Biochemist: The target is the serine/threonine-protein kinase RsbW from Desulfovibrionales: MIEVVRVTVAPRKELVVVVNAGLEGLCRLMDYPDDTSIRLQLATEEVFLYVVNTIRTTKMNADITVRFRHHARSFQIVIEYPGIRGPLDHYLRLGHLHLLQVKTFETLGLCLANHILDSLNAQYWPQEGVNSYILSLNAPNA

The starting antibody Fv is: VH: QVQLQESGPGLVKPSETLSLTCSISGVSVSEEYWSWIRQSPGKGLEWIGYINDDGRTNYNPSLKSRLTISVDTSKNQFSLKITSVTAADTAVYYCASQAFDSINDVEYWGQGTPVTVSS VL: EIVLTQSPATLSVSPGGRASLSCRASQSVYDDLSWYQQKPGQAPRLVIYGVSHRATDISPRFSGSRSGTDFNLTISRMQSGDFAVYFCQQSYDPARTFGQGTKLEIK

Folding the sequences together gives this model.
């Protein structure tokens, strides 16, 4: 994957607008269909808001880094924050969220993101102390 | 197709450094997560660690202090180093890639390369 | 460290029979449990991931299940190519671990 944009923002819900403005601009540069751009922005928003809420409820002092990456026909958004391992990590690590087991607003948003992406994964990096959420879409021009 | 091939010395002296390279074809080393796994008669299968395309690593805690995994994008390779080896490091070493739809599972394996630690 | 204990160590099954292999985790790993098959002289091969999802080109004769920290691999209508060593593996903990293996041999 080649990283083309990296942005670091405070853990504030309204800052998703800055992230999605960058994403929309990048989708235009890559000549992605408007439907693809909207799907990526919706998924990014849901995961970003989940991360903001996680940082706030665990009272961490962390900024959120969003990275836009691509290679060949794949597009990837990585949303990262430093801290302890995230509380819903195992749902994301499965690559499958079971809707019947998910009843909170935050987890419903993650289910939507997972549905509209090719994959939504979580990875904790113990050496760096970083949570990474990887949003992937293959063949975005299709 | 994706193919992985381990290479390196088959014999390493105690206290020295074990160094292996995995050559990748069919996909770029920048596209996947890459793992080292070893298998010994006494311990069975043992996960060594994995590296993503950014150079981030998760290491087996029992090996962490002696362990380095790195990527060489120019050669389309990734490597393993284990310092201060003992007879306990004698094993068949596999390089491997992660599955696309579950980055926690191994999809492609190399053929394995035996390494013996002996005087 | 999460320990995976497989049983039995060896299982003898007649061709056409059914095999059931057990793997018990020392603590919850949720559904982060996979099964690998290894034939003599070969690398392991992914068979089942996420407890019950078959890997690419794996026959529907292979199925997996979970009850709490107990996991099972079931192989129905055993064929000659199914006689191998099987390992379970957890990936919930970044420090991933394997079970010790179950050898599935012809009766």
């Amino acid at each position: 994957m080649i990283e083309v944009v990296r942005v670091t923002v405070a853990p504030r819900k309204e800052l998703v607008v800055v992230v999605n403005a960058g994403l929309e601009g990048l989708c235009r540069l890559m000549d992605y269909p408007d439907d693809t751009s909207i799907r990526l922005q919706l998924a990014t928003e849901e995961v970003f808001l989940y991360v903001v809420n996680t940082i706030r409820t665990t009272k961490m002092n962390a900024d959120i880094t969003v990275r836009f990456r691509h290679h060949a026909r794949s597009f990837q958004i990585v949303i990262e924050y430093p801290g302890i391992r995230g509380p819903l990590d195992h749902y994301l690590r499965l690559g499958h969220l079971h809707l019947l087991q998910v009843k909170t607003f935050e987890t419903l948003g993650l289910c939507l993101a997972n549905h509209i992406l090719d994959s939504l994964n979580a990875q904790y990096w113990p050496q760096e102390g970083v949570n990474s959420y990887i949003l992937s879409l293959n063949a975005p021009n299709a | 197709q994706v193919q992985l091939q381990e290479s390196g010395p088959g014999l390493v002296k105690p206290s020295e450094t074990l160094s292996l390279t995995c050559s990748i074809s069919g996909v770029s080393v920048s596209e996947e997560y890459w793992s080292w796994i070893r298998q010994s008669p006494g311990k069975g299968l043992e996960w060594i660690g994995y590296i993503n395309d950014d150079g981030r690593t998760n290491y087996n805690p029992s090996l962490k202090s002696r362990l380095t995994i790195s990527v060489d994008t120019s050669k389309n390779q990734f490597s393993l180093k284990i310092t201060s080896v003992t007879a306990a490091d004698t094993a068949v070493y596999y390089c491997a890639s992660q599955a696309f739809d579950s980055i926690n599972d191994v999809e492609y394996w190399g053929q394995g390369t035996p390494v013996t630690v002996s005087s | 460290e999460i320990v995976l204990t497989q049983s039995p160590a060896t299982l003898s099954v007649s061709p056409g029979g059914r095999a059931s292999l057990s793997c018990r985790a020392s603590q919850s790993v949720y559904d982060d449990l996979s099964w690998y098959q290894q034939k003599p002289g070969q690398a392991p091969r992914l068979v089942i991931y996420g407890v019950s999802h078959r890997a690419t080109d794996i026959s529907p004769r292979f199925s997996g299940s979970r009850s709490g920290t107990d996991f099972n691999l079931t192989i129905s209508r055993m064929q000659s190519g199914d006689f191998a060593v099987y390992f379970c593996q957890q990936s919930y903990d970044p420090a991933r671990t394997f079970g010790q293996g179950t050898k599935l041999e012809i009766k």

Structural biologist: All the structures and binding effects we discuss are computed predictions, and none is an experimental measurement.

Biochemist: Numbering each chain sequentially, with H: for heavy, L: for light and no prefix for the target, what does H:D54E/H:Y59Q in CDR-H2 do?

Structural biologist: Predicted affinity increases greatly, and this mutant becomes the reference. H:E54 keeps the aspartate's salt bridges to R67 and R69 and adds packing against R69, although it also approaches the like charge of E3. The extra methylene may give a better fit against the arginines. H:Y59 only grazes Q127, and H:Q59 has no lasting contact. Elsewhere, H:S30 now hydrogen bonds to the M1 backbone through its side chain instead of its backbone, H:T57 loses its bond to Q127, and H:N58 stops resting on W125. With both replacements made together, neither can take sole credit.

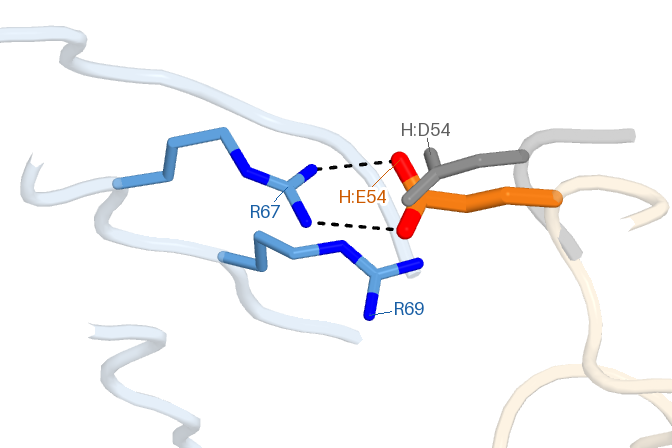
H:D54E is shown beside R67 and R69, with the old side chain gray, the new one orange and target residues blue. These views use one predicted model apiece and draw its polar contacts as dashes; the text follows the consensus of the predictions, so the two can differ.

Biochemist: How does H:S30M/H:D53W, in CDR-H1 and CDR-H2, compare?

Structural biologist: It ranks far lower, so the reference stays. There, H:S30 and H:D53 both hydrogen bond to the M1 backbone, and H:D53 forms a salt bridge with R69. The mutant cannot be placed reliably on the target, so its contacts are unknown. Two larger, hydrophobic side chains probably suit these polar partners poorly.

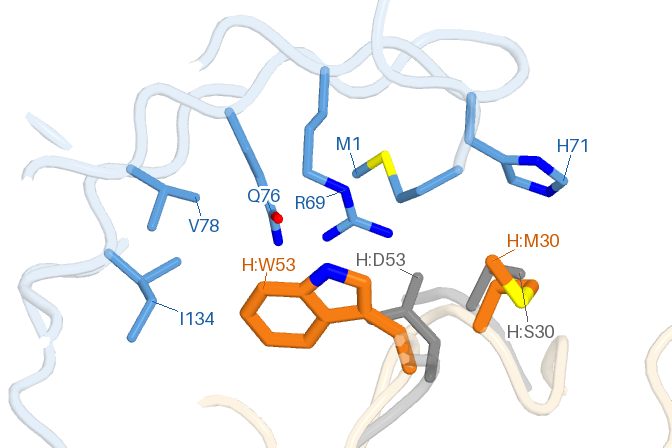
H:D53W and H:S30M are shown with target residues including M1, R69 and H71.

Biochemist: What about H:D101E in CDR-H3?

Structural biologist: Computed binding is essentially unchanged, and the replacement is not kept. H:D101 lightly brushes L94, S119 and N121, while the glutamate finds no consistent partner. H:I103 gains packing against N121 and H:S30 loses its bond to M1, changes that may offset each other.

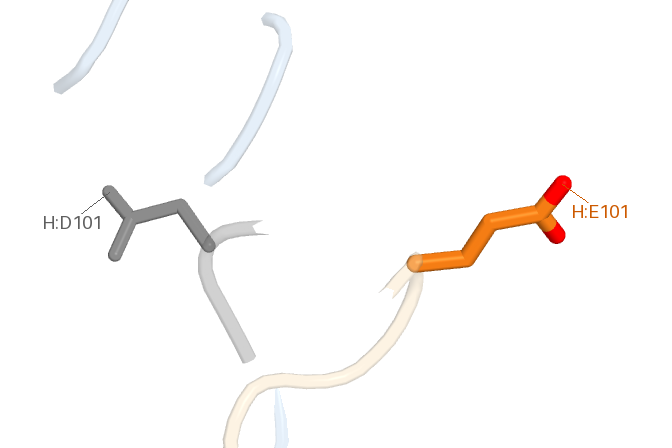
H:D101E is shown with the old binder superimposed on the new pose and no target residue near enough to draw.

Biochemist: And H:E54N/L:Y92N, in CDR-H2 and CDR-L3?

Structural biologist: That pair is computed to be strongly unfavorable and is dropped. In the reference, H:E54 pairs with R67 and R69, while L:Y92 lies against target H90 and bonds to R93 through its backbone. No dependable pose emerges for the mutant. Asparagine supplies neither the charge nor the aromatic surface, and either loss could matter.

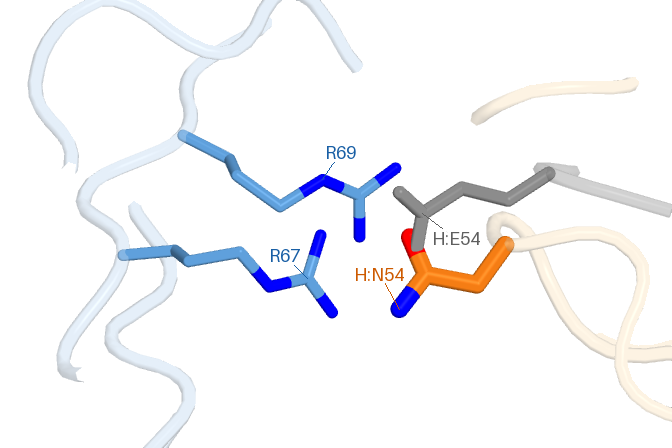
H:E54N is shown near R67 and R69, with the mutant overlaid on the earlier design's pose.

Biochemist: What happens with L:D93E in CDR-L3?

Structural biologist: Computed binding goes up, making this the new reference, with H:D54E/H:Y59Q retained. The aspartate has no persistent target contact, and the glutamate just reaches target R93. A longer acidic side chain might benefit from that positive charge, but so faint a contact does not fully explain the gain.

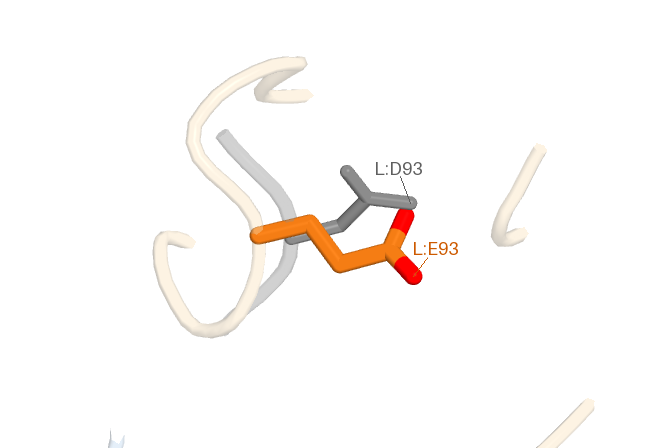
L:D93E is shown with no target residue close enough to draw.

Biochemist: How does H:T57I in CDR-H2 fare?

Structural biologist: It is inferior by the score, so threonine stays. H:T57 skims W125, P126 and Q127, and isoleucine skims only the first two. L:D31 gains packing against target H96, while H:D101 loses the packing it has against S119 in the reference. A small polar residue may suit this edge better, though the contacts give no clear cause.

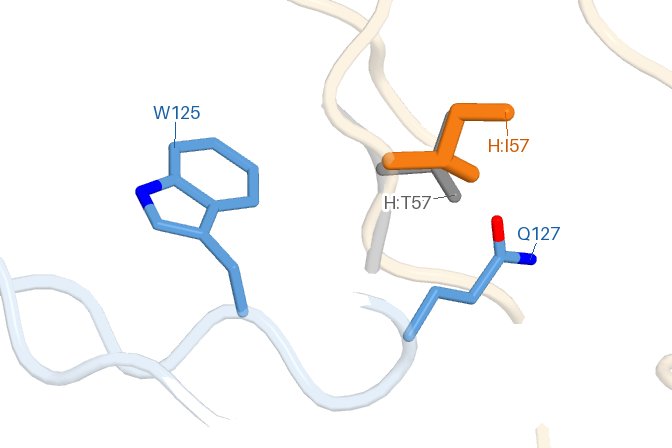
H:T57I is shown beside W125 and Q127.

Biochemist: What does H:S28V/H:T57Y do, pairing that site with one in CDR-H1?

Structural biologist: Predicted affinity decreases, and neither replacement is kept. H:V28 loses the serine's light touch on target H71, while H:Y57 turns a glancing contact with Q127 into packing. H:R56 gains a salt bridge to E128, and H:I103 and H:N104 settle against N121 and R93, respectively, but H:D101 again loses its packing with S119. Added contacts do not guarantee a better prediction.

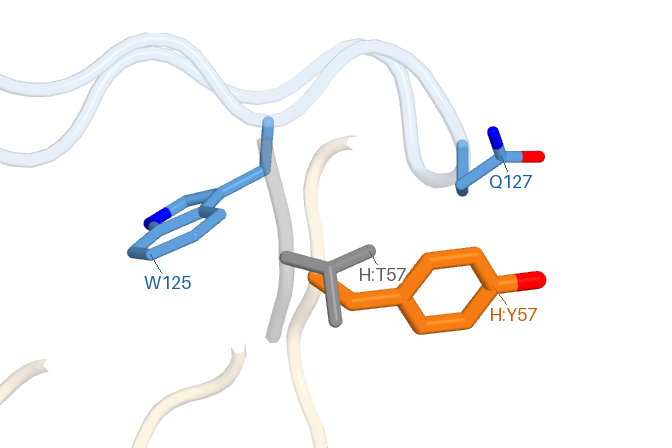
H:T57Y is shown next to W125 and Q127.

Biochemist: And H:N52P/H:F100Y, in CDR-H2 and CDR-H3?

Structural biologist: Computed binding goes down sharply, leaving the reference in place. H:N52 normally rests against W125, and H:F100 lies at the fringe of Q76, S119, N121 and S136. The mutant's placement is too uncertain to read contacts from. Proline may distort CDR-H2 by restricting its backbone, but the tyrosine's added hydroxyl could also contribute.

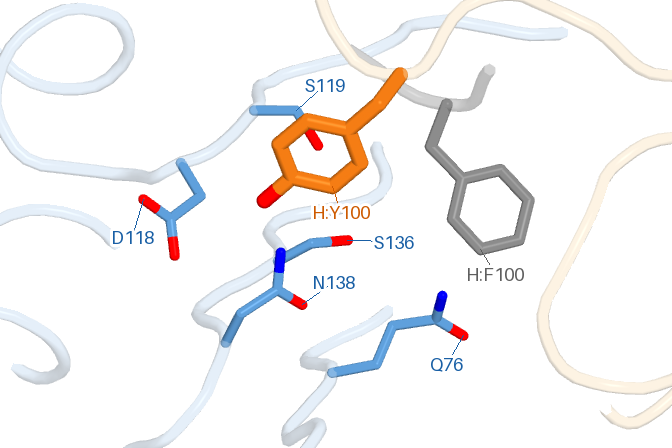
H:F100Y is shown near Q76, S119 and S136, with the mutant superimposed on the earlier design's pose.

Biochemist: What about H:F100W/L:E93D, in the two CDR3 loops?

Structural biologist: This mutant ranks lower and is set aside. Tryptophan keeps none of the phenylalanine's faint contacts, L:D93 grazes R85 and R93 where glutamate grazes only R93, and H:S30 loses its bond to M1. Undoing the favorable L:D93E could account for the decline, so the tryptophan's own effect is unclear.

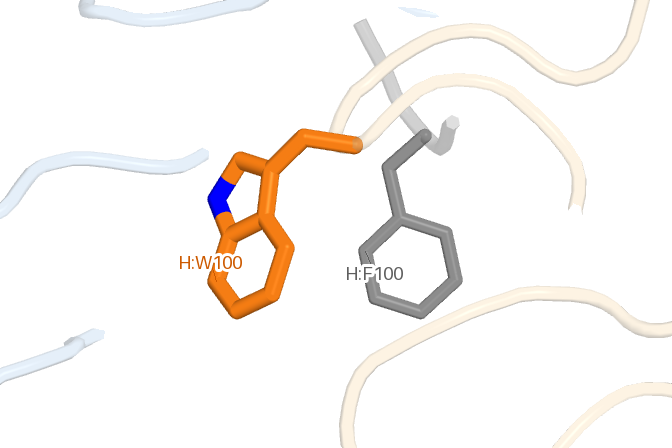
H:F100W is shown with the old binder overlaid on the new pose and no target residue within drawing range.

Biochemist: How does H:E54R/L:S91L, in CDR-H2 and CDR-L3, come out?

Structural biologist: It is far inferior by the score and is not carried forward. The reference has H:E54 bridging to R67 and R69, and the L:S91 backbone bonding to R93. The mutant yields no trustworthy pose. An arginine facing two arginines would plausibly be repelled, and leucine might crowd the backbone bond, but the effects cannot be separated.

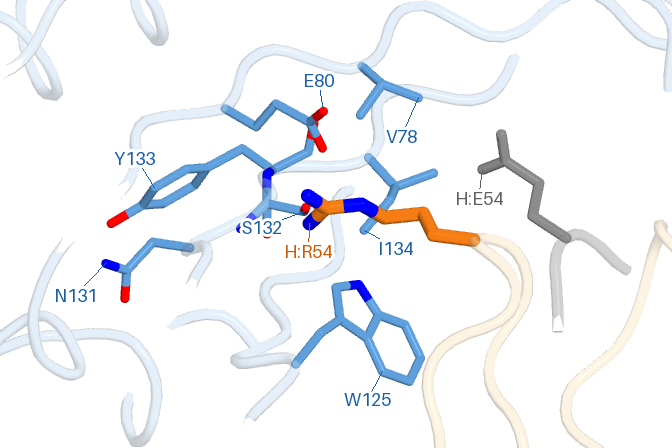
H:E54R is shown on the earlier design's pose, with target residues including E80, W125 and S132.

Biochemist: What follows from H:Y33S/H:F100A, in CDR-H1 and CDR-H3?

Structural biologist: Predicted affinity decreases steeply, so the reference holds. H:Y33 hydrogen bonds to N121 and lies against Q123 and W125, whereas H:F100 makes only marginal contacts. Neither small replacement engages the target steadily, and the pose shifts. Contacts appear with target H71, W125 and R85 from other positions, while H:S30 loses its bond to M1 and H:D101 its packing with S119. Removing the rings probably takes away support for the original orientation.

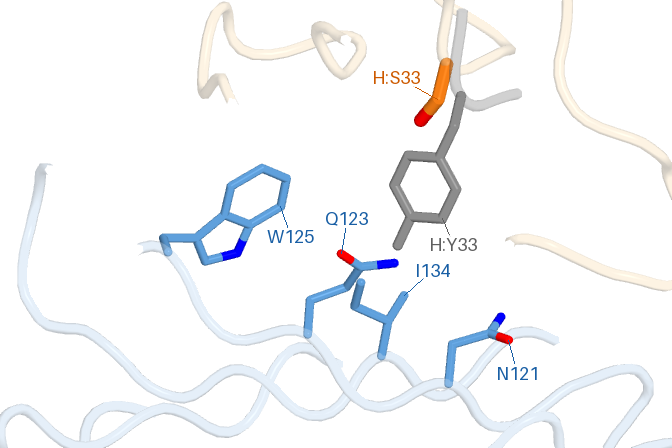
H:Y33S is shown with N121, Q123, W125 and I134.

Biochemist: And H:R56N/H:D101Y, in CDR-H2 and CDR-H3?

Structural biologist: The combination is computed to be highly unfavorable and is discarded. Although close to the like charge of R67, H:R56 forms a salt bridge with E80, bonds to S132 and lies along W125 and E128. H:D101 sits against S119. The mutant has no reliable bound arrangement. Asparagine likely lacks the reach and charge to stand in for arginine, and the bulky tyrosine may add to the cost.

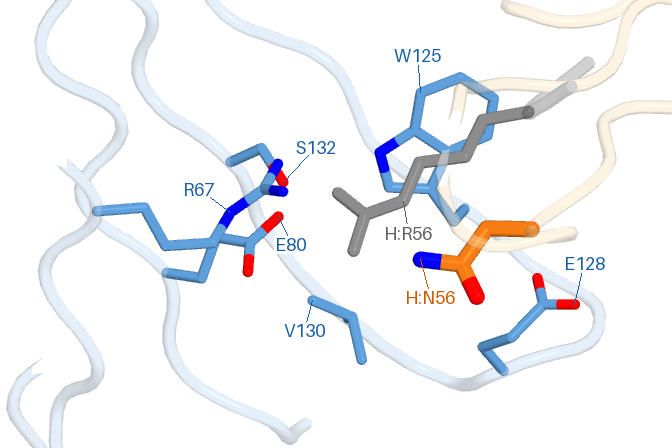
H:R56N is shown among target residues including E80, W125, E128 and S132.

Biochemist: What do the neighboring CDR-H2 replacements H:T57W/H:N58L do?

Structural biologist: Computed binding goes down a long way, and the reference is unchanged. H:W57 presses against Q127, which threonine only brushes, and H:L58 trades the asparagine's hydrogen bond to the Y124 backbone for packing with P126. Despite new contacts with target M1, H71 and L99, H:Y33 loses its packing against Q123 and W125, and H:S30 its bond to M1. The added hydrophobic bulk seems a poor substitute for those interactions.

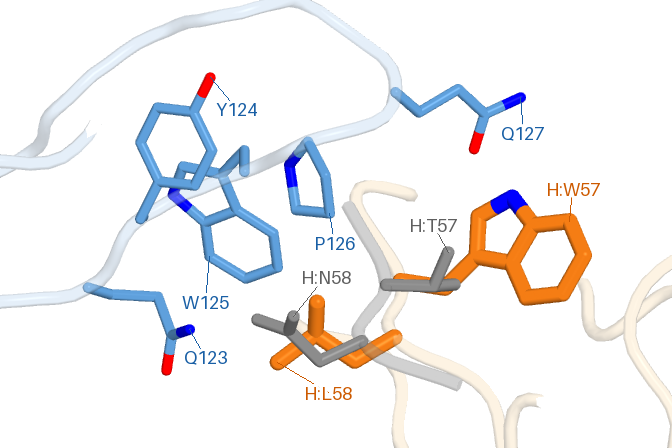
H:N58L and H:T57W are shown along target residues Q123 to Q127.

Biochemist: How about H:F100W/L:R96Y, in CDR-H3 and CDR-L3?

Structural biologist: It ranks much lower and is not adopted. H:W100 retains only the slight contact with N121, and L:Y96 grazes R93, whereas L:R96 has no stable partner. H:R56 gains a salt bridge to E128 but loses its packing there and its bond to S132, and H:S30 loses its bond to M1. New packing of H:N58 with P126 and H:K64 with Q127 apparently does not compensate, and the cost may be largely indirect.

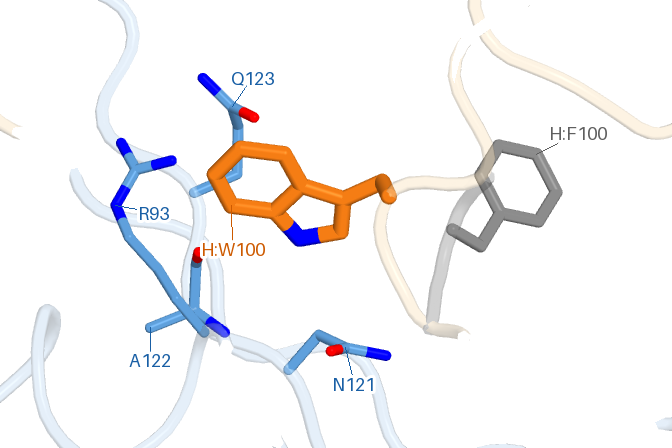
H:F100W is shown with R93, N121, A122 and Q123, with the old binder superimposed on the new pose.

Biochemist: Which design is best overall?

Structural biologist: H:D54E/H:Y59Q/L:D93E, which ranks far higher than the start and has a confidently predicted interface. Its sequence is: VH: QVQLQESGPGLVKPSETLSLTCSISGVSVSEEYWSWIRQSPGKGLEWIGYINDEGRTNQNPSLKSRLTISVDTSKNQFSLKITSVTAADTAVYYCASQAFDSINDVEYWGQGTPVTVSS VL: EIVLTQSPATLSVSPGGRASLSCRASQSVYDDLSWYQQKPGQAPRLVIYGVSHRATDISPRFSGSRSGTDFNLTISRMQSGDFAVYFCQQSYEPARTFGQGTKLEIK

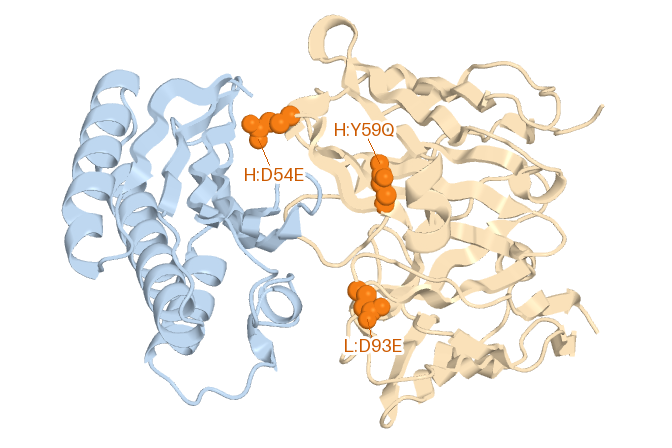
The whole final complex is shown with the target pale blue, the binder pale orange and side chains that differ from the start as orange spheres.

Biochemist: So what does this target want from a binder?

Structural biologist: The predictions favor acidic side chains at H:53 and H:54 facing R67 and R69, with glutamate at H:54, and a long, positive H:R56 reaching E80. The aromatic H:Y33 and H:Y50 cover Q123 and W125, with H:N52 alongside, while the small polar H:S30 and H:N58 bond to the target backbone. In the light chain, the L:S91 and L:Y92 backbones hold R93, the L:Y92 ring meets target H90, and glutamate is preferred to aspartate at L:93.

They disfavor larger hydrophobic or aromatic residues at H:57, and mutants that neutralize or reverse the CDR-H2 charges, put proline at H:52 or strip away interface rings. Most of those warnings come from paired replacements, so they are firmer for the combinations than for any one position.